Mutating an antibody Fv against a Pseudomonas RelE/ParE toxin

The target is a Pseudomonas type II toxin-antitoxin system toxin of the RelE/ParE family.

Target sequence: MRQVLFSALARDDLLQVARFIALDNPERARTFVGELRMQCARLIEQPNLGVSRDDCAKGLRMLPHGRYLIFYCLADDEIKVERVLHSARDIGRLFEKNSIDH

Starting Fv, numbered sequentially along each chain: VH: EVQLVQSGAEVKKPGESLKISCKGSGYIFTLFEIGWVRQMPGKGLEWMGIIYPGDSNTRYSPSFQGQVTISADKSITTAYLQWSSLKASDTAMYYCARVGPLKEYGYWGQGTLVTVSS VL: DIVMTQTPLSSPVTLGQPASISCRSSQSLVTSYGSTYLSWLQQRPGQPPRLLIYDVSRRASGVPDRFSGSGAGTDFTLKISRVEAEDVGVYYCMQDVEYPPTFGGGTKVEIK

This is the structural model for those sequences.
């Protein structure tokens, strides 16, 4: 059975998203992180829902939600969410030096 | 609905091993962490540790480091708390809880009473 | 470790009267990101803990509005505006701002 899981960096990303939103709206922080998790859950049934971002790293896919981008890879029976990043960030620079570590 | 269902009460002797379980349902298990909390008879709550079931990354309270093992099997949506050699002082109620995005412990198991006596 | 000190240890209350529970941390829980991960839990006799309040002042789902949380820095308060029979139990504060998370010693609320 296919499973979805988070990298250590992605779990920290989700915490930082929650912290950033909570500056203005703590309840929205909780609901928005919940929405991000729900989007990740959709990948169990639709693993190719995100678009290819091989330009950033080999095998990388991206699924947007609001102003945030969910970056993930597919491997066998696993969907590994690698990063959750705000769309305003320079995504190319974040992956420029390294492949996503699997 | 989100549920955490723990294994049943245990009566043990000092020196025996024990592994108790916490089965999650009603949510995707690998999207959340599971914490473990001890409550000794007539006492307050003590945080024992936390696990992320997705990669089994685990952290322990300094008070419990080396005393217990926390583990998970994501294929059956179950977290575990385990002793290799029980002591009488391990007699307590043990709870698991799901940890949410704002570090809120919003869902709790019913508890597992462990009694260790000679 | 952050020590969480609750007062009083026991709070006998007449039905319909208010109750106030204090929780003090051994160091400031001020954060740079706005959220203070301070929670209040209720444990009714014979039951597991139940989340009442998170992020200092936010009521969990299904928690009546007679429960309120407040505070900042080192001093936090849980108030019950009108105590009902179902509010009997032990109340705990919990911080998860600094590792490891820690609980207060508990406050028993009972009807006199």
């Amino acid at each position: 059975m296919r499973q979805v899981l988070f990298s250590a960096l992605a779990r920290d990303d989700l915490l930082q998203v929650a912290r950033f939103i909570a500056l203005d709206n703590p309840e929205r922080a909780r609901t928005f992180v919940g929405e991000l998790r729900m989007q990740c859950a959709r990948l169990i049934e639709q693993p190719n829902l995100g678009v290819s971002r091989d330009d950033c790293a080999k095998g990388l896919r991206m699924l947007p939600h609001g102003r945030y981008l969910i970056f993930y890879c597919l491997a066998d029976d696993e969907i590994k969410v690698e990063r959750v990043l705000h769309s305003a960030r320079d995504i190319g620079r974040l992956f420029e030096k390294n492949s996503i570590d699997h | 609905e989100v549920q955490l269902v723990q294994s049943g009460a245990e009566v043990k002797k000092p020196g025996e091993s024990l592994k108790i379980s916490c089965k999650g349902s009603g949510y995707i298990f690998t999207l959340f962490e599971i914490g473990w909390v001890r409550q000794m008879p007539g006492k307050g709550l003590e945080w024992m540790g936390i696990i992320y079931p997705g990669d089994s990354n685990t952290r322990y309270s300094p008070s419990f480091q080396g005393q217990v093992t926390i583990s998970a099997d994501k294929s059956i949506t179950t977290a575990y708390l385990q002793w290799s050699s029980l002591k009488a002082s391990d007699t307590a109620m043990y709870y698991c809880a799901r940890v949410g995005p704002l570090k809120e412990y919003g869902y709790w198991g019913q508890g597992t009473l462990v009694t260790v006596s000679s | 470790d952050i020590v969480m000190t609750q007062t009083p240890l026991s709070s006998p209350v007449t039905l319909g009267q208010p109750a106030s529970i204090s929780c003090r941390s051994s160091q400031s829980l001020v954060t740079s990101y706005g959220s203070t991960y301070l929670s209040w839990l209720q444990q009714r006799p014979g039951q597991p803990p139940r989340l009442l309040i998170y992020d200092v002042s936010r009521r969990a789902s299904g928690v009546p509005d007679r429960f309120s949380g407040s505070g900042a820095g080192t001093d936090f308060t849980l108030k019950i505006s009108r105590v009902e029979a179902e509010d009997v139990g032990v109340y705990y504060c919990m911080q998860d701002v600094e590792y490891p998370p820690t609980f207060g010693g508990g406050t028993k609320v009972e009807i006199k």

None of these binders has been made or tested, and all structures and binding effects are predictions.

The first mutant carries heavy P101->G, which I read as a large loss for predicted binding. In the starting design, our initial template, this CDR-H3 proline rests against the target's helical residues V33 and R37. Glycine removes the ring and frees the backbone, so it probably costs both packing and loop rigidity.

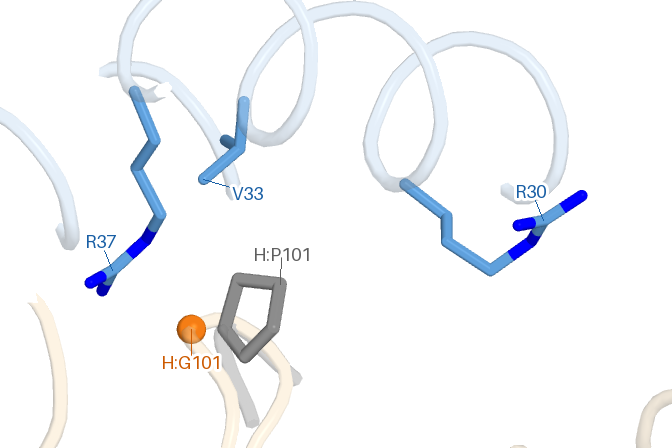
Heavy P101->G is shown near target R30, V33 and R37, with the old side chain gray, the new one orange and target residues blue. Each close-up shows one of several predicted models, with close polar atoms joined by dashes; the description keeps to bonds found in a majority of the models.

The heavy Y52->F + light Y33->N mutant is set against the template, and its computed binding is inferior. Heavy Y52 lies against target F6 and R11 and hydrogen-bonds to the F6 backbone, while light Y33 leans on target R19. Phenylalanine lacks the bonding hydroxyl and asparagine lacks the broad ring, so either mutation could be responsible.

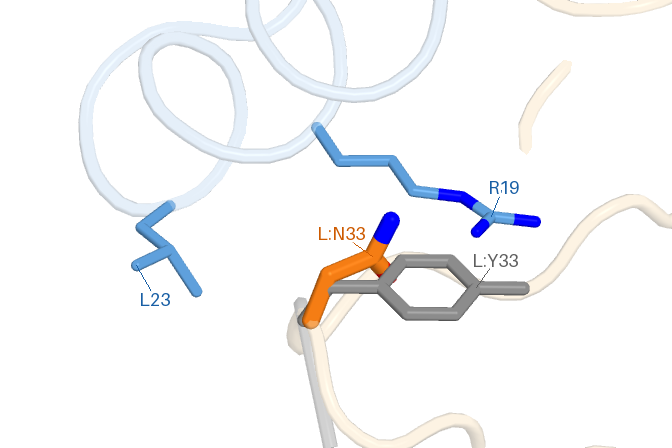
Light Y33->N is overlaid on the template's pose beside target R19 and L23.

The heavy G54->L mutant is predicted to bind worse. This CDR-H2 glycine only grazes L5, on a target strand. The mutant has no reliable modelled placement, but a branched side chain may crowd the strand or distort the loop.

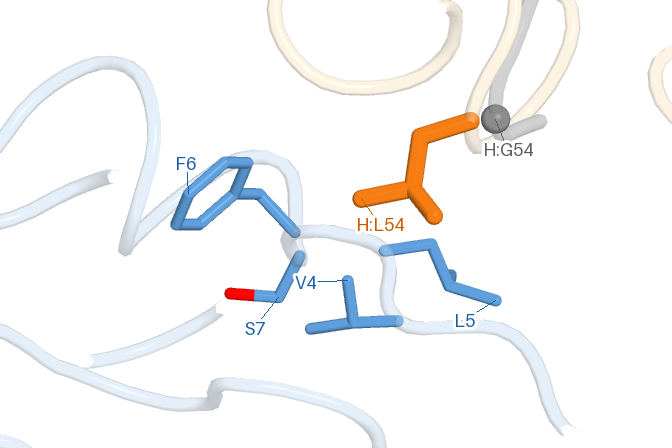
Heavy G54->L is overlaid on the template's pose beside target V4, L5, F6 and S7.

Carrying heavy I28->T, the binder is improved in predicted binding. The CDR-H1 isoleucine sits against target A41 and I44, whereas threonine only brushes these and V4. The salt bridge from heavy D55 to target R11 also disappears, so the contacts do not explain the gain. This mutant becomes the template.

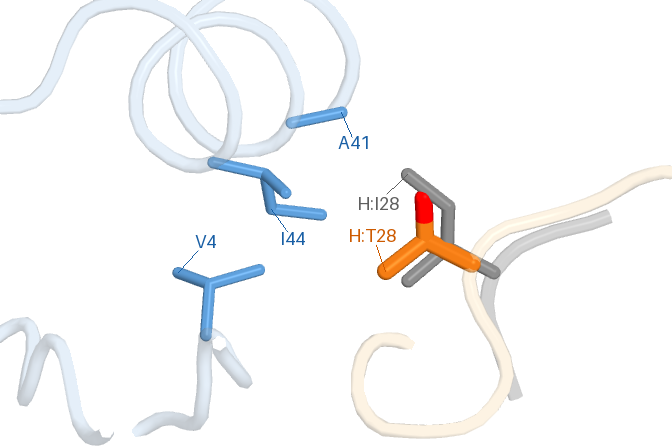
Heavy I28->T is shown with target V4, A41 and I44.

If heavy T30->N is introduced, binding is expected to weaken sharply. The threonine hydrogen-bonds to the backbone of target V4 and touches L5. Asparagine is also polar, but it reaches farther and has no methyl group, so it may be unable to serve both roles.

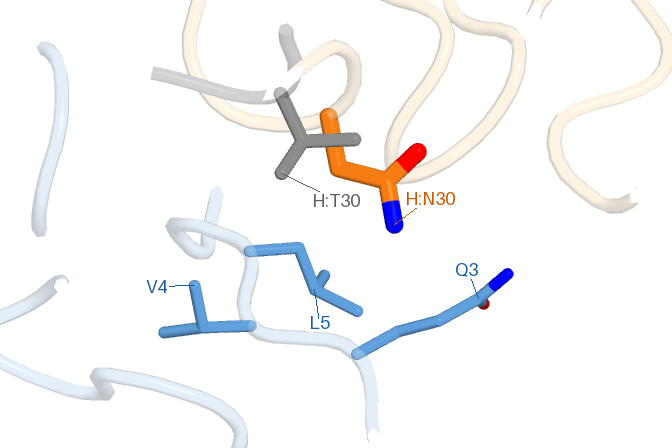
Heavy T30->N is shown with target Q3, V4 and L5.

As I see it, heavy T30->S + heavy E33->D is a major loss for modelled binding. Serine keeps the hydroxyl that could bond to target V4 but offers less surface to L5. Aspartate keeps the charge with which heavy E33 pairs with target R11, on a shorter arm. Both mutations are conservative, which suggests that exact shape matters at one position or both.

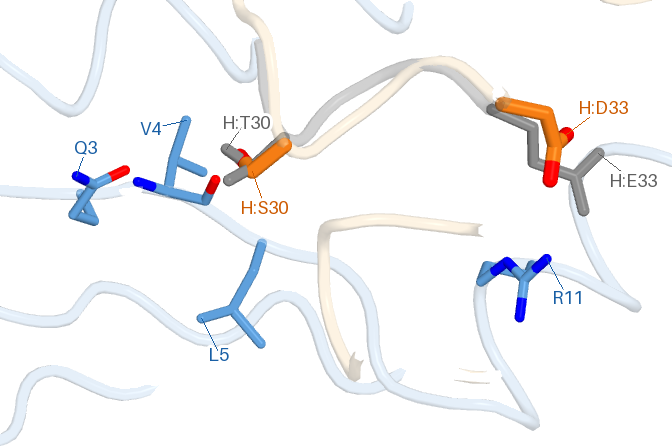
Heavy T30->S + heavy E33->D is overlaid on the template's pose beside target Q3, V4, L5 and R11.

Set against the template, heavy G54->Y gives far inferior predicted binding. An aromatic ring replaces a glycine that just reaches target L5. As with leucine, the likely difficulty is a lack of room or a turn that needs glycine's backbone freedom.

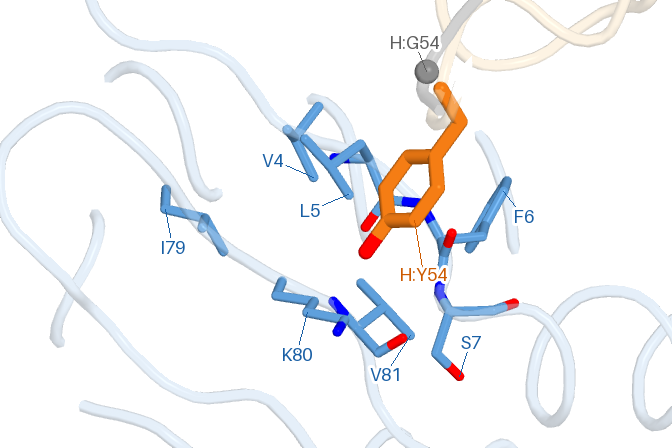
Heavy G54->Y is overlaid on the template's pose near target V4 to S7 and I79 to V81.

The light G34->I mutant binds much worse, according to the prediction. This CDR-L1 glycine skims target R19, A22, L23 and P26. Such light contact need not mean spare space: the absence of a side chain may be what lets the loop approach this helical surface.

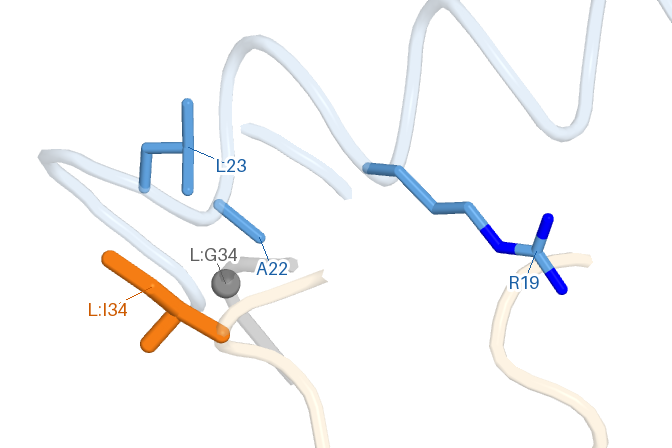
Light G34->I is shown with target R19, A22 and L23.

With heavy L31->D, the binder is severely impaired in computed binding. The leucine nestles against target F6 and R37, and its backbone hydrogen-bonds to R37. Aspartate might seem a good partner for that arginine, but it probably sacrifices hydrophobic packing and puts a poorly solvated charge beside the phenyl ring.

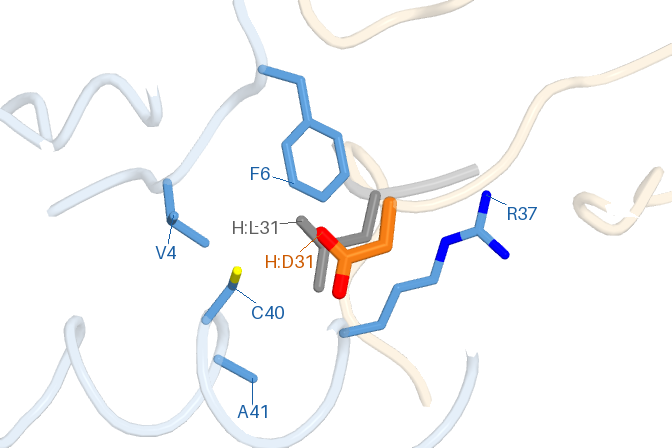
Heavy L31->D is overlaid on the template's pose among target V4, F6, R37, C40 and A41.

If heavy T28->F + light R58->T is introduced, binding is predicted to improve greatly. Where heavy T28 makes only glancing contact, phenylalanine lies against target M38, A41 and I44. In CDR-L2, light R58 hardly reaches target P26 and E27, while threonine settles onto P26. Elsewhere, heavy K74 gains contact with target L5, and heavy L102 with target A22 and A29. This comparison alone cannot divide the credit, and both mutations enter the template.

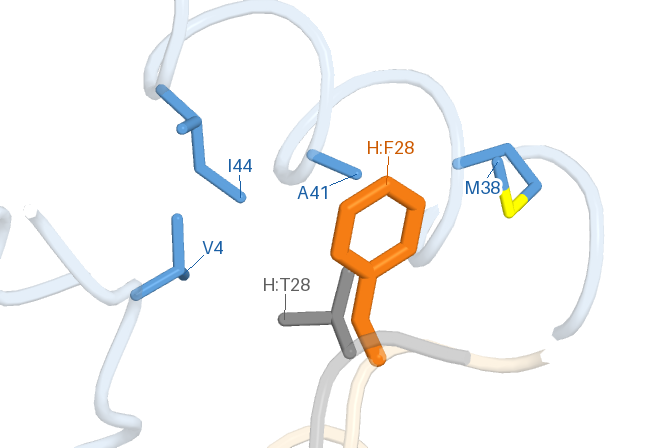
Heavy T28->F is shown with target V4, M38, A41 and I44.

I take heavy Y52->F + heavy P101->K to be a large loss for predicted binding. The first mutation again removes the hydroxyl that can bond to the backbone of target F6. The second replaces a compact ring, now lying against target R30 and V33, with a flexible positive side chain near target arginines. Either could do the damage.

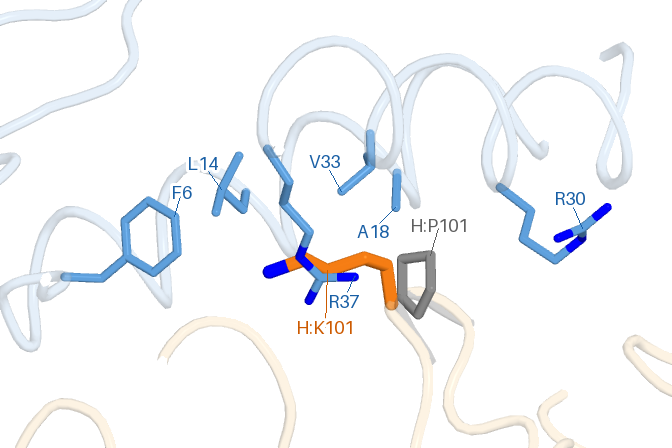
Heavy P101->K is overlaid on the template's pose near target residues including R30, V33 and R37.

When the heavy F32->V mutant is compared with the template, its modelled binding is far inferior. The phenylalanine lies against target R37, but the mutant docks differently, with valine meeting target F20. The aromatic face may therefore help hold the Fv in its original orientation.

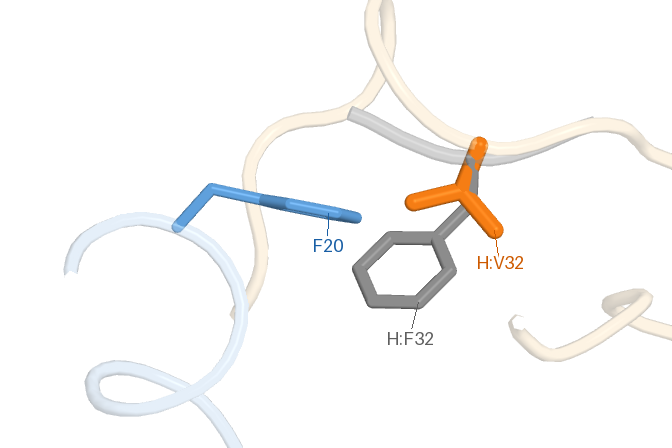
Heavy F32->V is shown near target F20, with the template laid onto the mutant's pose.

The heavy G54->H mutant is expected to bind far worse. Histidine offers a polar ring near target L5, yet it fares poorly, as leucine and tyrosine do. The common problem appears to be added bulk or the loss of glycine's flexibility, whatever the polarity.

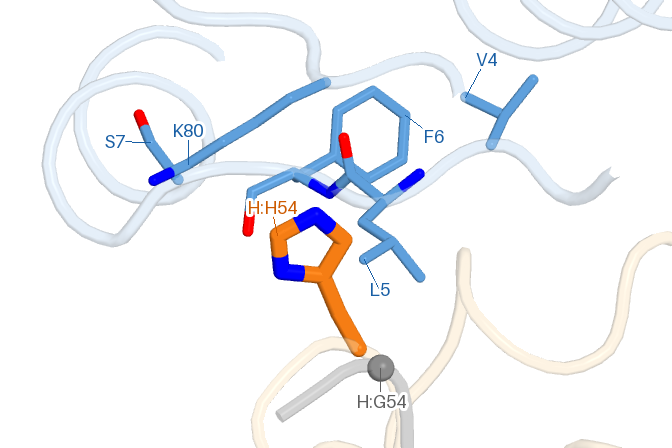
Heavy G54->H is overlaid on the template's pose near target V4 to S7 and K80.

Carrying heavy Y52->E, the binder is greatly impaired in predicted binding. Glutamate could in principle pair with target R11. That seems a poor exchange for a tyrosine that covers both R11 and F6 while bonding to the target backbone.

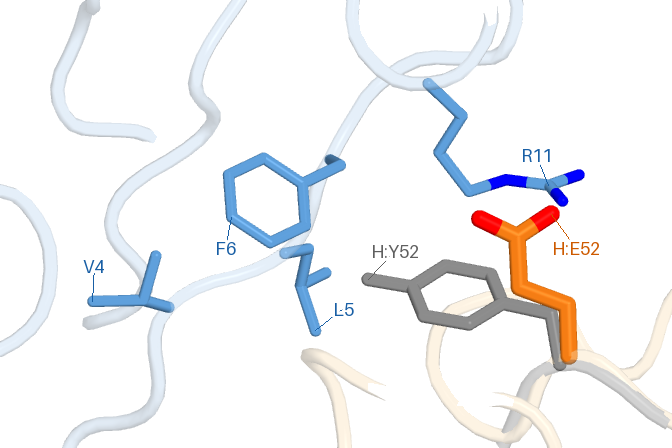
Heavy Y52->E is overlaid on the template's pose beside target V4, L5, F6 and R11.

If heavy F28->T is introduced, computed binding improves. The ring's packing against target M38, A41 and I44 gives way to faint contact with V4, A41 and I44, and heavy K74 loses its contact with target L5. However, heavy L31 now reaches target A41, and heavy K103 no longer sits close to the like-charged target R19. These shifts may outweigh the lost packing, and the mutant becomes the template.

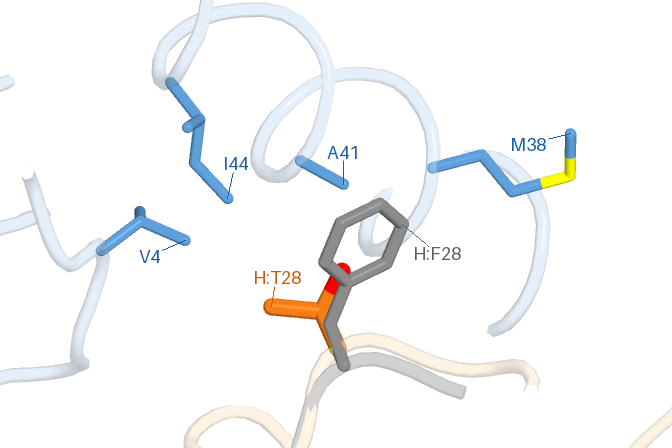
Heavy F28->T is shown with target V4, M38, A41 and I44.

The best design overall is thus the start with heavy I28->T + light R58->T, and it is predicted to bind far better than the start. It differs from the earlier heavy T28 template only by light R58->T, which points to that mutation as the source of the double mutant's gain.

Final sequence: VH: EVQLVQSGAEVKKPGESLKISCKGSGYTFTLFEIGWVRQMPGKGLEWMGIIYPGDSNTRYSPSFQGQVTISADKSITTAYLQWSSLKASDTAMYYCARVGPLKEYGYWGQGTLVTVSS VL: DIVMTQTPLSSPVTLGQPASISCRSSQSLVTSYGSTYLSWLQQRPGQPPRLLIYDVSTRASGVPDRFSGSGAGTDFTLKISRVEAEDVGVYYCMQDVEYPPTFGGGTKVEIK

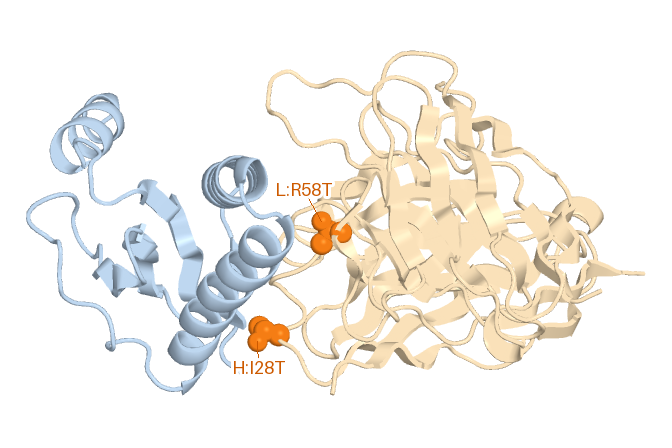
The final complex shows the target in pale blue and the binder in pale orange, with heavy T28 and light T58 as orange spheres.

The predictions favor a binder that grips the backbone of target V4 and F6 through the hydroxyl-bearing heavy T30 and Y52, with the acidic heavy E33 reaching target R11. Along the target's helices they favor nonpolar packing: heavy L31 and F32 against R37, heavy P101 against R30 and V33, and heavy L102 among A18, A22, P26 and A29. Light-chain tyrosines complete the modelled site, with Y33 and Y37 at target R19 and Y54 at target R30.

Small, polar threonine is preferred at heavy 28 and light 58, and glycine at heavy 54 and light 34. The predictions disfavor bulk at those glycines, acidic replacements for heavy L31 or Y52, asparagine at heavy 30, and removal of the rings at heavy 32 and 101.